# A nanobody against a plasmid stabilization system protein

The most distinctive residue of this site, on the plasmid stabilization system protein from Leptonema illini, was a loop phenylalanine that the starting nanobody cradled among hydrophobic side chains. Every structure and binding effect described here came from computation, not experiment.

Target sequence: MKRYKFGEHARQELILTTKGYRAISASLSRRFVKEFQATLSTIRQFPEIGVQSYGGAQKFHLDVFKYTIVYIVLDDIVHIVAVAPQRKKPGYWKDRLRNIHQ

Starting nanobody: QVQLVESGGGLVQAGGSLRLSCAASGSTSSINANGWYRQAPGKERELVAAISSNGRAIYYADSVKGRFTISRDNAKNTVYLQMNSLKPEDTAVYYCAALDRVTARLYWGQGTQVTVSS

Predicted structure:
Amino acid sequence: MKRYKFGEHARQELILTTKGYRAISASLSRRFVKEFQATLSTIRQFPEIGVQSYGGAQKFHLDVFKYTIVYIVLDDIVHIVAVAPQRKKPGYWKDRLRNIHQ
Amino acid sequence: QVQLVESGGGLVQAGGSLRLSCAASGSTSSINANGWYRQAPGKERELVAAISSNGRAIYYADSVKGRFTISRDNAKNTVYLQMNSLKPEDTAVYYCAALDRVTARLYWGQGTQVTVSS
Repeated sequence: MKRYKFGEHARQELILTTKGYRAISASLSRRFVKEFQATLSTIRQFPEIGVQSYGGAQKFHLDVFKYTIVYIVLDDIVHIVAVAPQRKKPGYWKDRLRNIHQ
Repeated sequence: QVQLVESGGGLVQAGGSLRLSCAASGSTSSINANGWYRQAPGKERELVAAISSNGRAIYYADSVKGRFTISRDNAKNTVYLQMNSLKPEDTAVYYCAALDRVTARLYWGQGTQVTVSS
């Protein structure tokens, strides 16, 4: 299972999303975190399974929650680029790729 | 606590087909993804195909794209690998694997031999 790192913006997106669900209910927040962790473990075990996207990034949808994990594999590390709500403009995360290559 | 049993391997002539099955038992509700790996003599084990538990995300290695199809039947807790247009280079021991989201561990079957003769 590959190592992983959160980009700065992706970490913020995960924190804010989790807090948003917590404000609705603790149960909803726990379900989101569990599904997110399960999805991340699938990516870490089978990083090739995500749909190819811009700039070598890949996308993998959560099953129940309407979010997508955007990631790129560099030097055997899974870099999480975005925790993207599906309603958001496609590719809004593209500029974040410059920070990972540095 | 997940046990995996492969079946359907054997000897087949080049151009032929085989269907591998991977039956899962035990605590199967926490399986999040499945993979098929193969290992030829003197080579490293390699991922051939993977499928997510909801069946929506699928990966194939370039060497098998268009010839192999991974699928799952959740009612039977079984994952399949349909192998068509087989080549001698496909000769290997094939292993199924299951990723358990609770333990974050990859569980392995015992393997099934596939031999493709010219």

Numbering ran sequentially along each chain, not by an antibody scheme. Binder Ala33, Tyr37, Leu47 and Ala50 surrounded that phenylalanine, Phe46. CDR1 and CDR3 met the target helix bearing Ala38, Ser41, Thr42 and Gln45, while CDR2 covered target Glu48, Ile49, Phe60 and Asp63.

## The helix face and the Phe46 cradle

The first step, Leu99Tyr+Leu106His, was predicted to weaken engagement sharply. In CDR3, Leu99 had rested on target Ser41, Thr42 and Gln45, and Leu106 on Gln45. The variant could not be placed reliably, so a poor fit of rigid rings against the helix was only a guess.

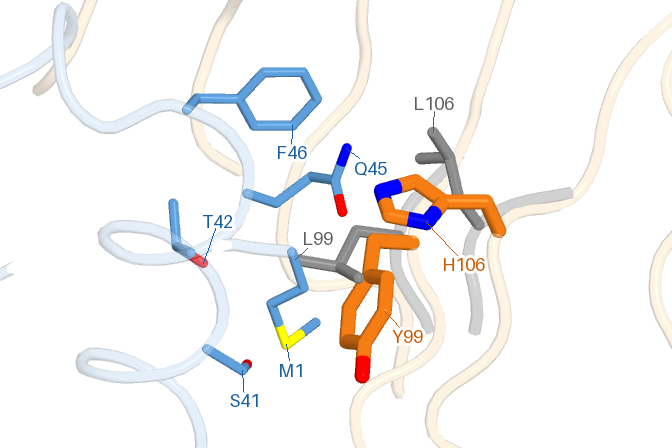
Leu99Tyr+Leu106His laid onto the earlier pose, with old side chains gray, new ones orange, and target residues including Ser41, Thr42 and Gln45 blue. Each close-up shows one of several predicted models, with close polar atoms joined by dashes; the text counts only contacts that most of the models share.

Ala50Thr+Leu106Val gave a much poorer predicted binder than the current lead, still the starting design. CDR2's Ala50 had touched target Phe46, and no trustworthy pose emerged afterward. Threonine may have crowded the cradle, or valine fallen short of target Gln45.

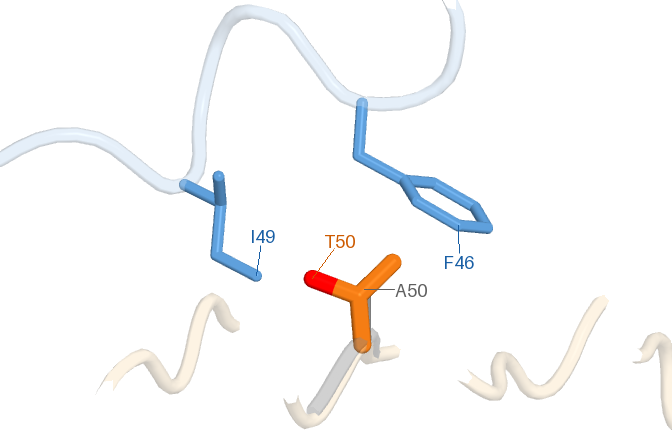
Ala50Thr laid onto the earlier pose, beside target Phe46 and Ile49.

With Ala57Leu+Arg101Gln, binding was expected to fall steeply. CDR2's Ala57 had lain against target Ile49 and Phe60, and CDR3's Arg101 against Ala38. The modelled complex was too uncertain to separate added bulk from lost charge.

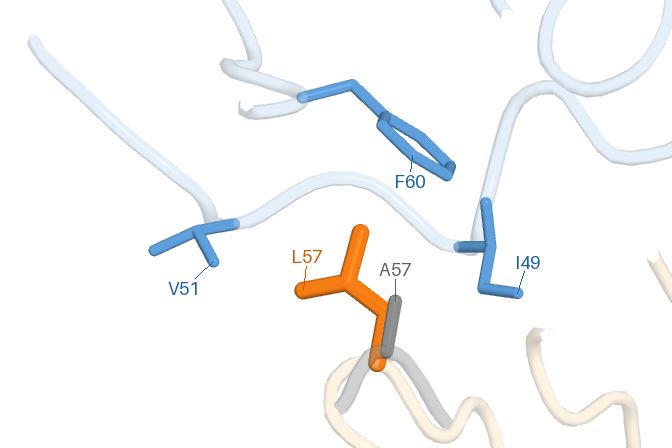
Ala57Leu with target Ile49, Val51 and Phe60.

## Around target Ile49 and Ala38

Honestly, Ile51Gln looked like a large setback in the prediction. Either side chain at this CDR2 position only grazed target Ile49, yet binder Asn32 lost its packing against Ala38, and binder Asn54 against Asp63. Position 51 usually faces a nanobody's core, so a polar residue may have unsettled the loops.

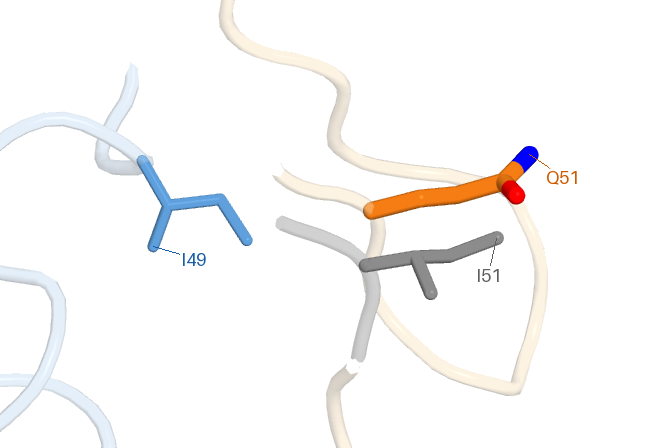
Ile51Gln beside target Ile49.

The Asn32Val variant's modelled engagement faded. This CDR1 asparagine had nestled against target Ala38 and hydrogen-bonded to its backbone and to Thr42. Valine, whose side chain cannot make such bonds, merely brushed both residues, suggesting that the position needed a polar tip.

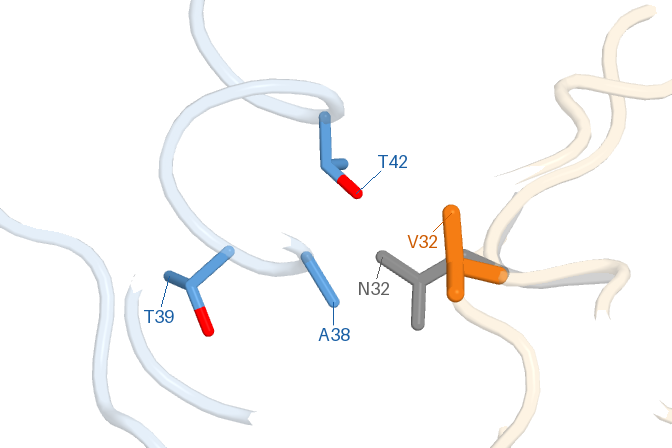
Asn32Val with target Ala38, Thr39 and Thr42.

Ile58Leu in CDR2 made a poorer predicted binder than the current lead. Both isomers hardly reached target Ile49, although binder Asn32 again lost its packing against Ala38. The local contacts did not explain the result.

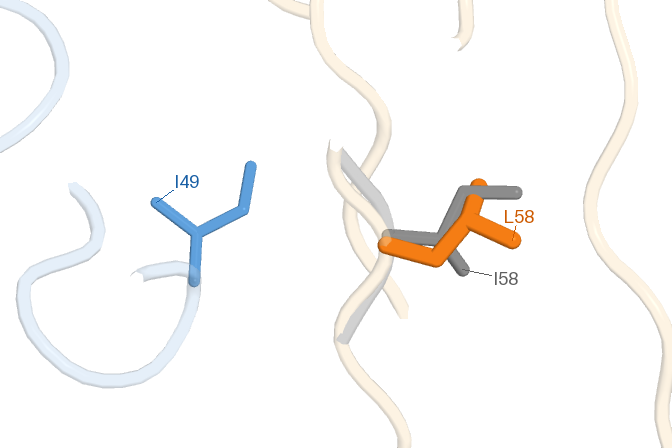
Ile58Leu beside target Ile49.

With Ile58Thr+Ala104Leu, binding was expected to increase, and this variant became the current lead. Thr58 stayed marginal to target Ile49. In CDR3, Leu104 kept alanine's faint contact with target Met1 and added one with Ser41, while binder Ala33 settled against Thr42. A subtle reseating was plausible, but neither edit could be credited alone.

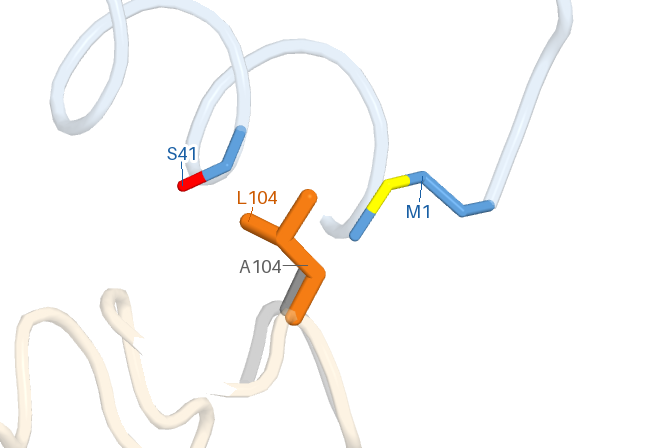
Ala104Leu with target Met1 and Ser41.

## From Phe46 across to Phe60 and Asp63

Asn34Trp+Ser52Phe frankly looked far worse in the calculation. CDR1's Asn34 had skimmed target Phe46, and CDR2's Ser52 had skimmed Ile49 and Phe60. The large aromatics may have overfilled those gaps, though there was no dependable pose to check.

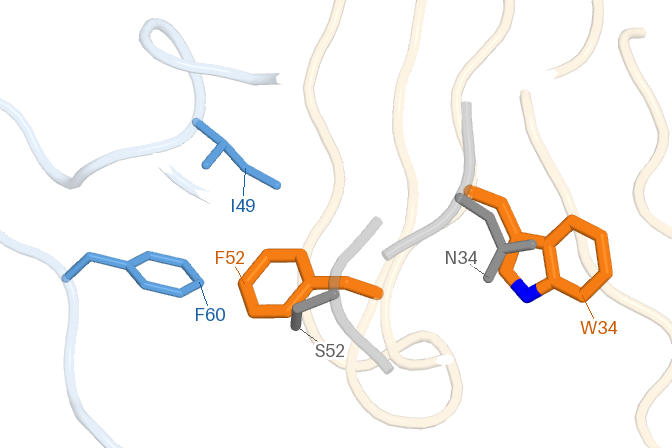
Ser52Phe and Asn34Trp with target Ile49 and Phe60.

Predicted engagement dropped heavily for Ala50Trp+Asn54His. Binder Ala50 had lined the Phe46 cradle, and Asn54, also in CDR2, had leaned on and hydrogen-bonded to target Asp63. The variant's placement was unresolved, but both replacements tried at position 50 were consistent with limited room there.

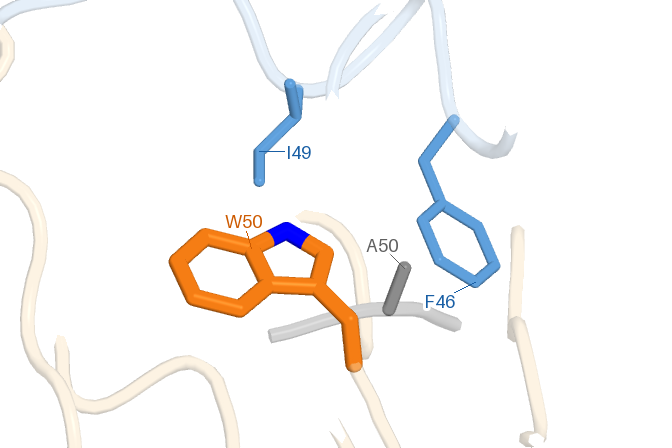
Ala50Trp with target Phe46 and Ile49.

Asn32Lys+Ser52Thr yielded a better predicted binder, and both edits were carried forward. Lys32 stayed against target Ala38 but traded asparagine's hydrogen bonds for a salt bridge to Asp63. Thr52, a methyl group larger than serine, made proper contact with target Phe60.

CDR3's contacts shifted too: Arg101 left target Ala38 for a salt bridge to Asp63, and Leu104 closed onto Gln37 and Ala38. Binder Ala33 and Leu99 lost their packing against Thr42 and Gln45, respectively. Charge pairing and a snugger fit at Phe60 could each have contributed.

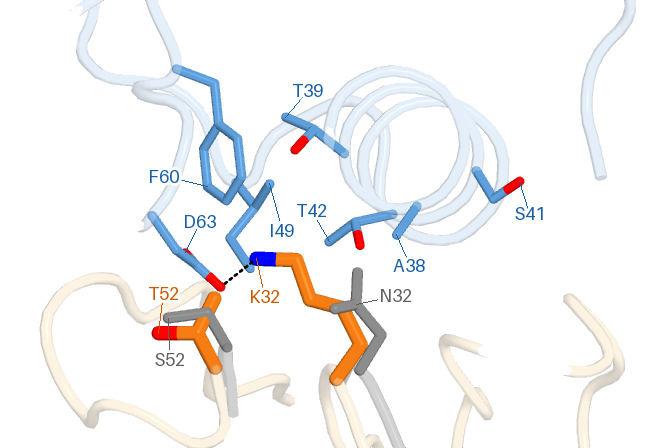
Asn32Lys+Ser52Thr with target residues including Ala38, Thr42, Phe60 and Asp63.

## The helix and strand flanks

With Leu106Tyr, binding was expected to fall well below the current lead. The tyrosine retained target Gln45 and reached Phe46, and framework Tyr37 gained a hydrogen bond to the Gln45 backbone. However, binder Asn54 lost its bond to Asp63, so accommodating the ring may have disturbed the other side of the interface.

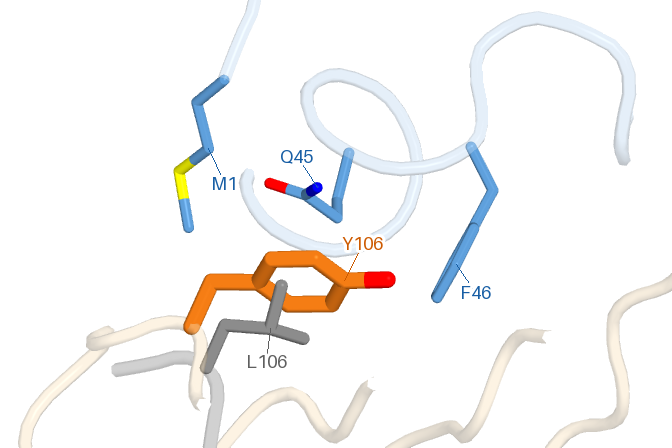
Leu106Tyr with target Met1, Gln45 and Phe46.

Gly35Thr+Arg56Tyr looked, as modelled, like a long stride backward. In CDR2, Arg56 had scarcely met target Asp63, whereas Tyr56 lay against Phe60 and His61 and bonded to the His61 backbone. In CDR1, Thr35 pressed on target Phe46, which glycine had only grazed. Meanwhile binder Ala33 lost Phe46, and Tyr37 lost a hydrogen bond to target Gln45. Disruption of the cradle perhaps outweighed the new contacts.

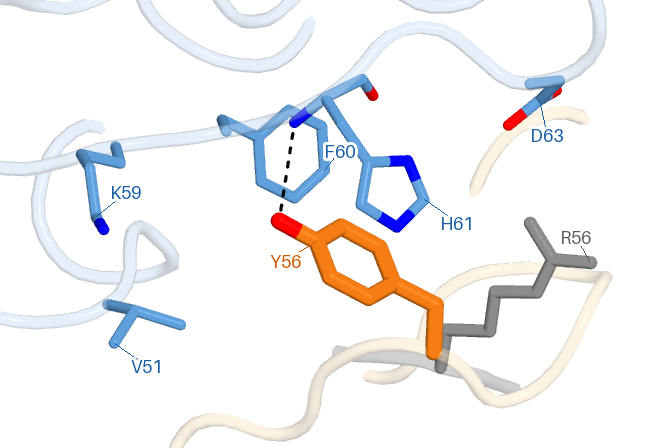
Arg56Tyr with target residues including Phe60, His61 and Asp63.

The computed engagement of Lys32Arg+Leu104Asn weakened greatly. Arg32 preserved the salt bridge to target Asp63 but let go of Ala38. Asn104 exchanged leucine's packing against target Gln37 and Ala38 for a hydrogen bond to Ser41, which binder Leu99 no longer covered. Poorer nonpolar coverage of the helix was a plausible cause.

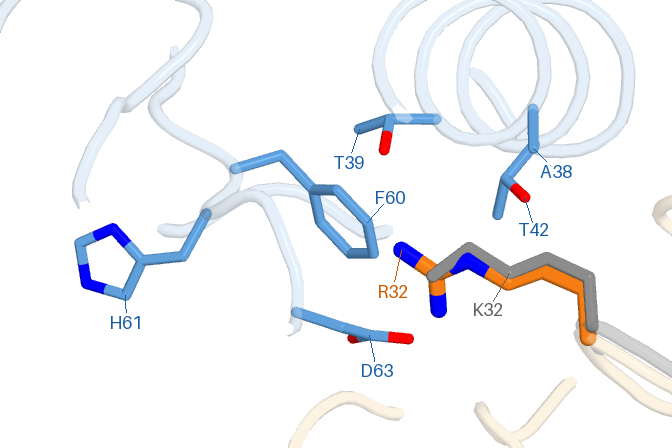
Lys32Arg with target residues including Ala38 and Asp63.

Leu104Tyr alone produced a poorer predicted binder than the current lead. Tyrosine hydrogen-bonded to target Gln37 and lay along Gln37 and Ser41, but gave up Ala38. Leucine's fit against that small hydrophobic spot seemed worth more than the added bond.

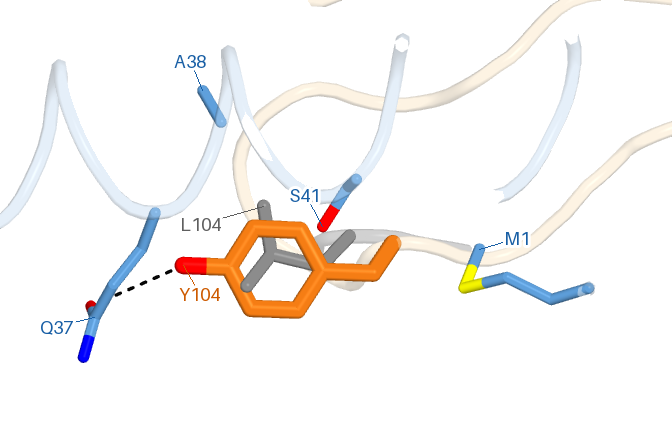
Leu104Tyr with target Met1, Gln37, Ala38 and Ser41.

## The Phe60 strand and the Asp63 loop

With Ala57Tyr, binding was expected to rise, and the edit joined the current lead. Tyrosine kept alanine's contacts with target Ile49 and Phe60, extended to Val51, and hydrogen-bonded to the His61 backbone. A ring with a polar tip apparently suited this hydrophobic patch bordered by accessible backbone.

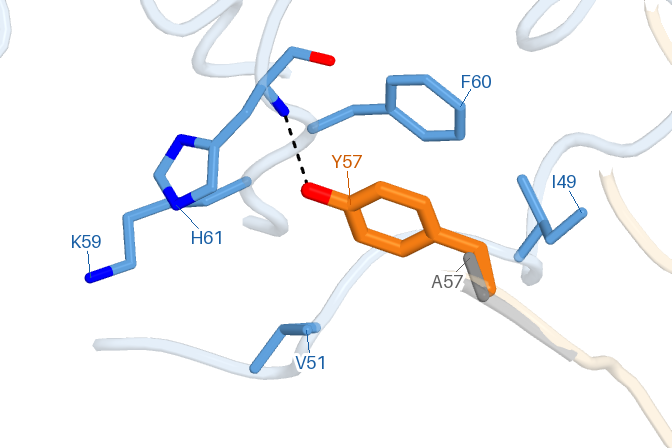
Ala57Tyr with target residues including Ile49, Val51, Phe60 and His61.

Honestly, Tyr57Met+Leu104Phe looked like a major predicted loss. Met57 covered target Ile49, Gly50, Val51 and Phe60 but lacked the His61 bond. Phe104, like tyrosine before it, met target Gln37 and Ser41 and left Ala38, although binder Lys32 gained contact there. Either edit could have been responsible.

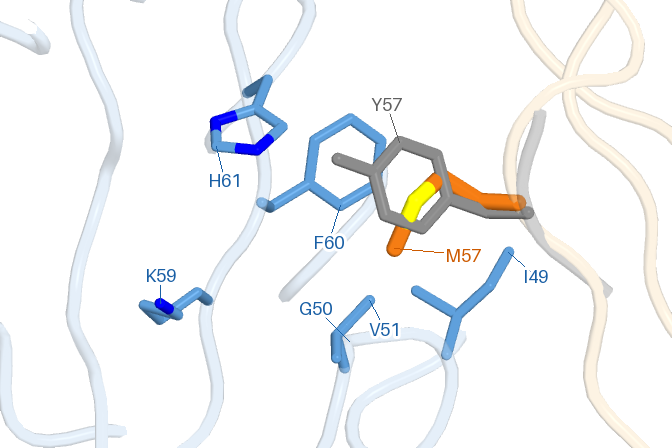
Tyr57Met with target residues including Ile49, Gly50, Val51, Phe60 and His61.

The Asn54Asp variant's predicted engagement held roughly steady, and the current lead was retained. A hydrogen bond to target Asp63 gave way to neighbouring negative charges, so the contacts did not explain the tolerance. Binder Lys32 and Arg101 might have offset the repulsion.

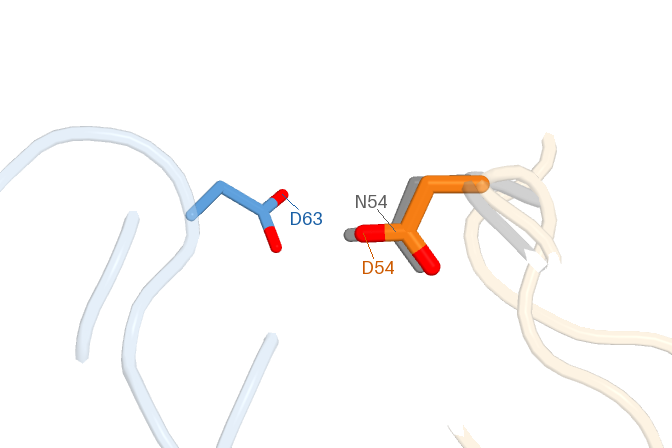
Asn54Asp beside target Asp63.

## The whole interface

The best design carried Asn32Lys+Ser52Thr+Ala57Tyr+Ile58Thr+Ala104Leu. It was predicted to bind far better than the start, with a confidently modelled interface.

Final nanobody: QVQLVESGGGLVQAGGSLRLSCAASGSTSSIKANGWYRQAPGKERELVAAITSNGRYTYYADSVKGRFTISRDNAKNTVYLQMNSLKPEDTAVYYCAALDRVTLRLYWGQGTQVTVSS

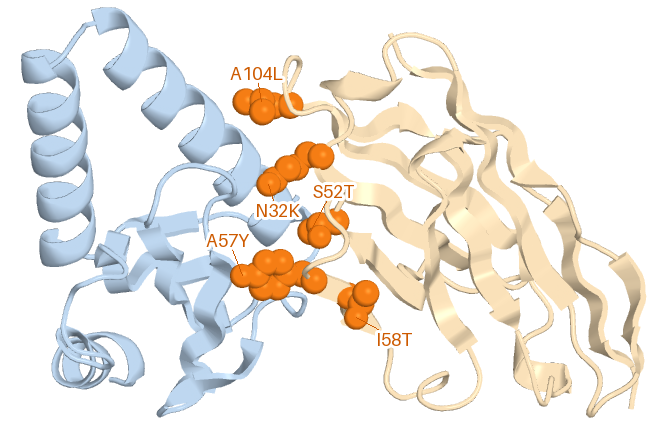
The final complex, with the target pale blue, the binder pale orange, and side chains that differ from the start as orange spheres.

The predictions favored a cradle for target Phe46 made of small Ala33 and Ala50 with framework Tyr37 and Leu47. Along the target helix they favored leucines at binder positions 99, 104 and 106. Target Asp63 was met by positive Lys32 and Arg101, with asparagine or aspartate tolerated at 54. Binder Thr52, Tyr57 and Tyr59 covered the Ile49 and Phe60 patch, where tyrosine at 57, combining a ring with a bond to the target backbone, was the only gain traced to a single edit.

The predictions disfavored tyrosine at binder positions 104 and 106, valine at 32, glutamine at 51 and leucine at 58. Added bulk at 34, 35 or 50, around Phe46, also fared badly, though it was tried only in paired edits. Above all, new contacts did not ensure better predicted binding when they came at the cost of existing ones with target Phe46, Ala38 or Asp63.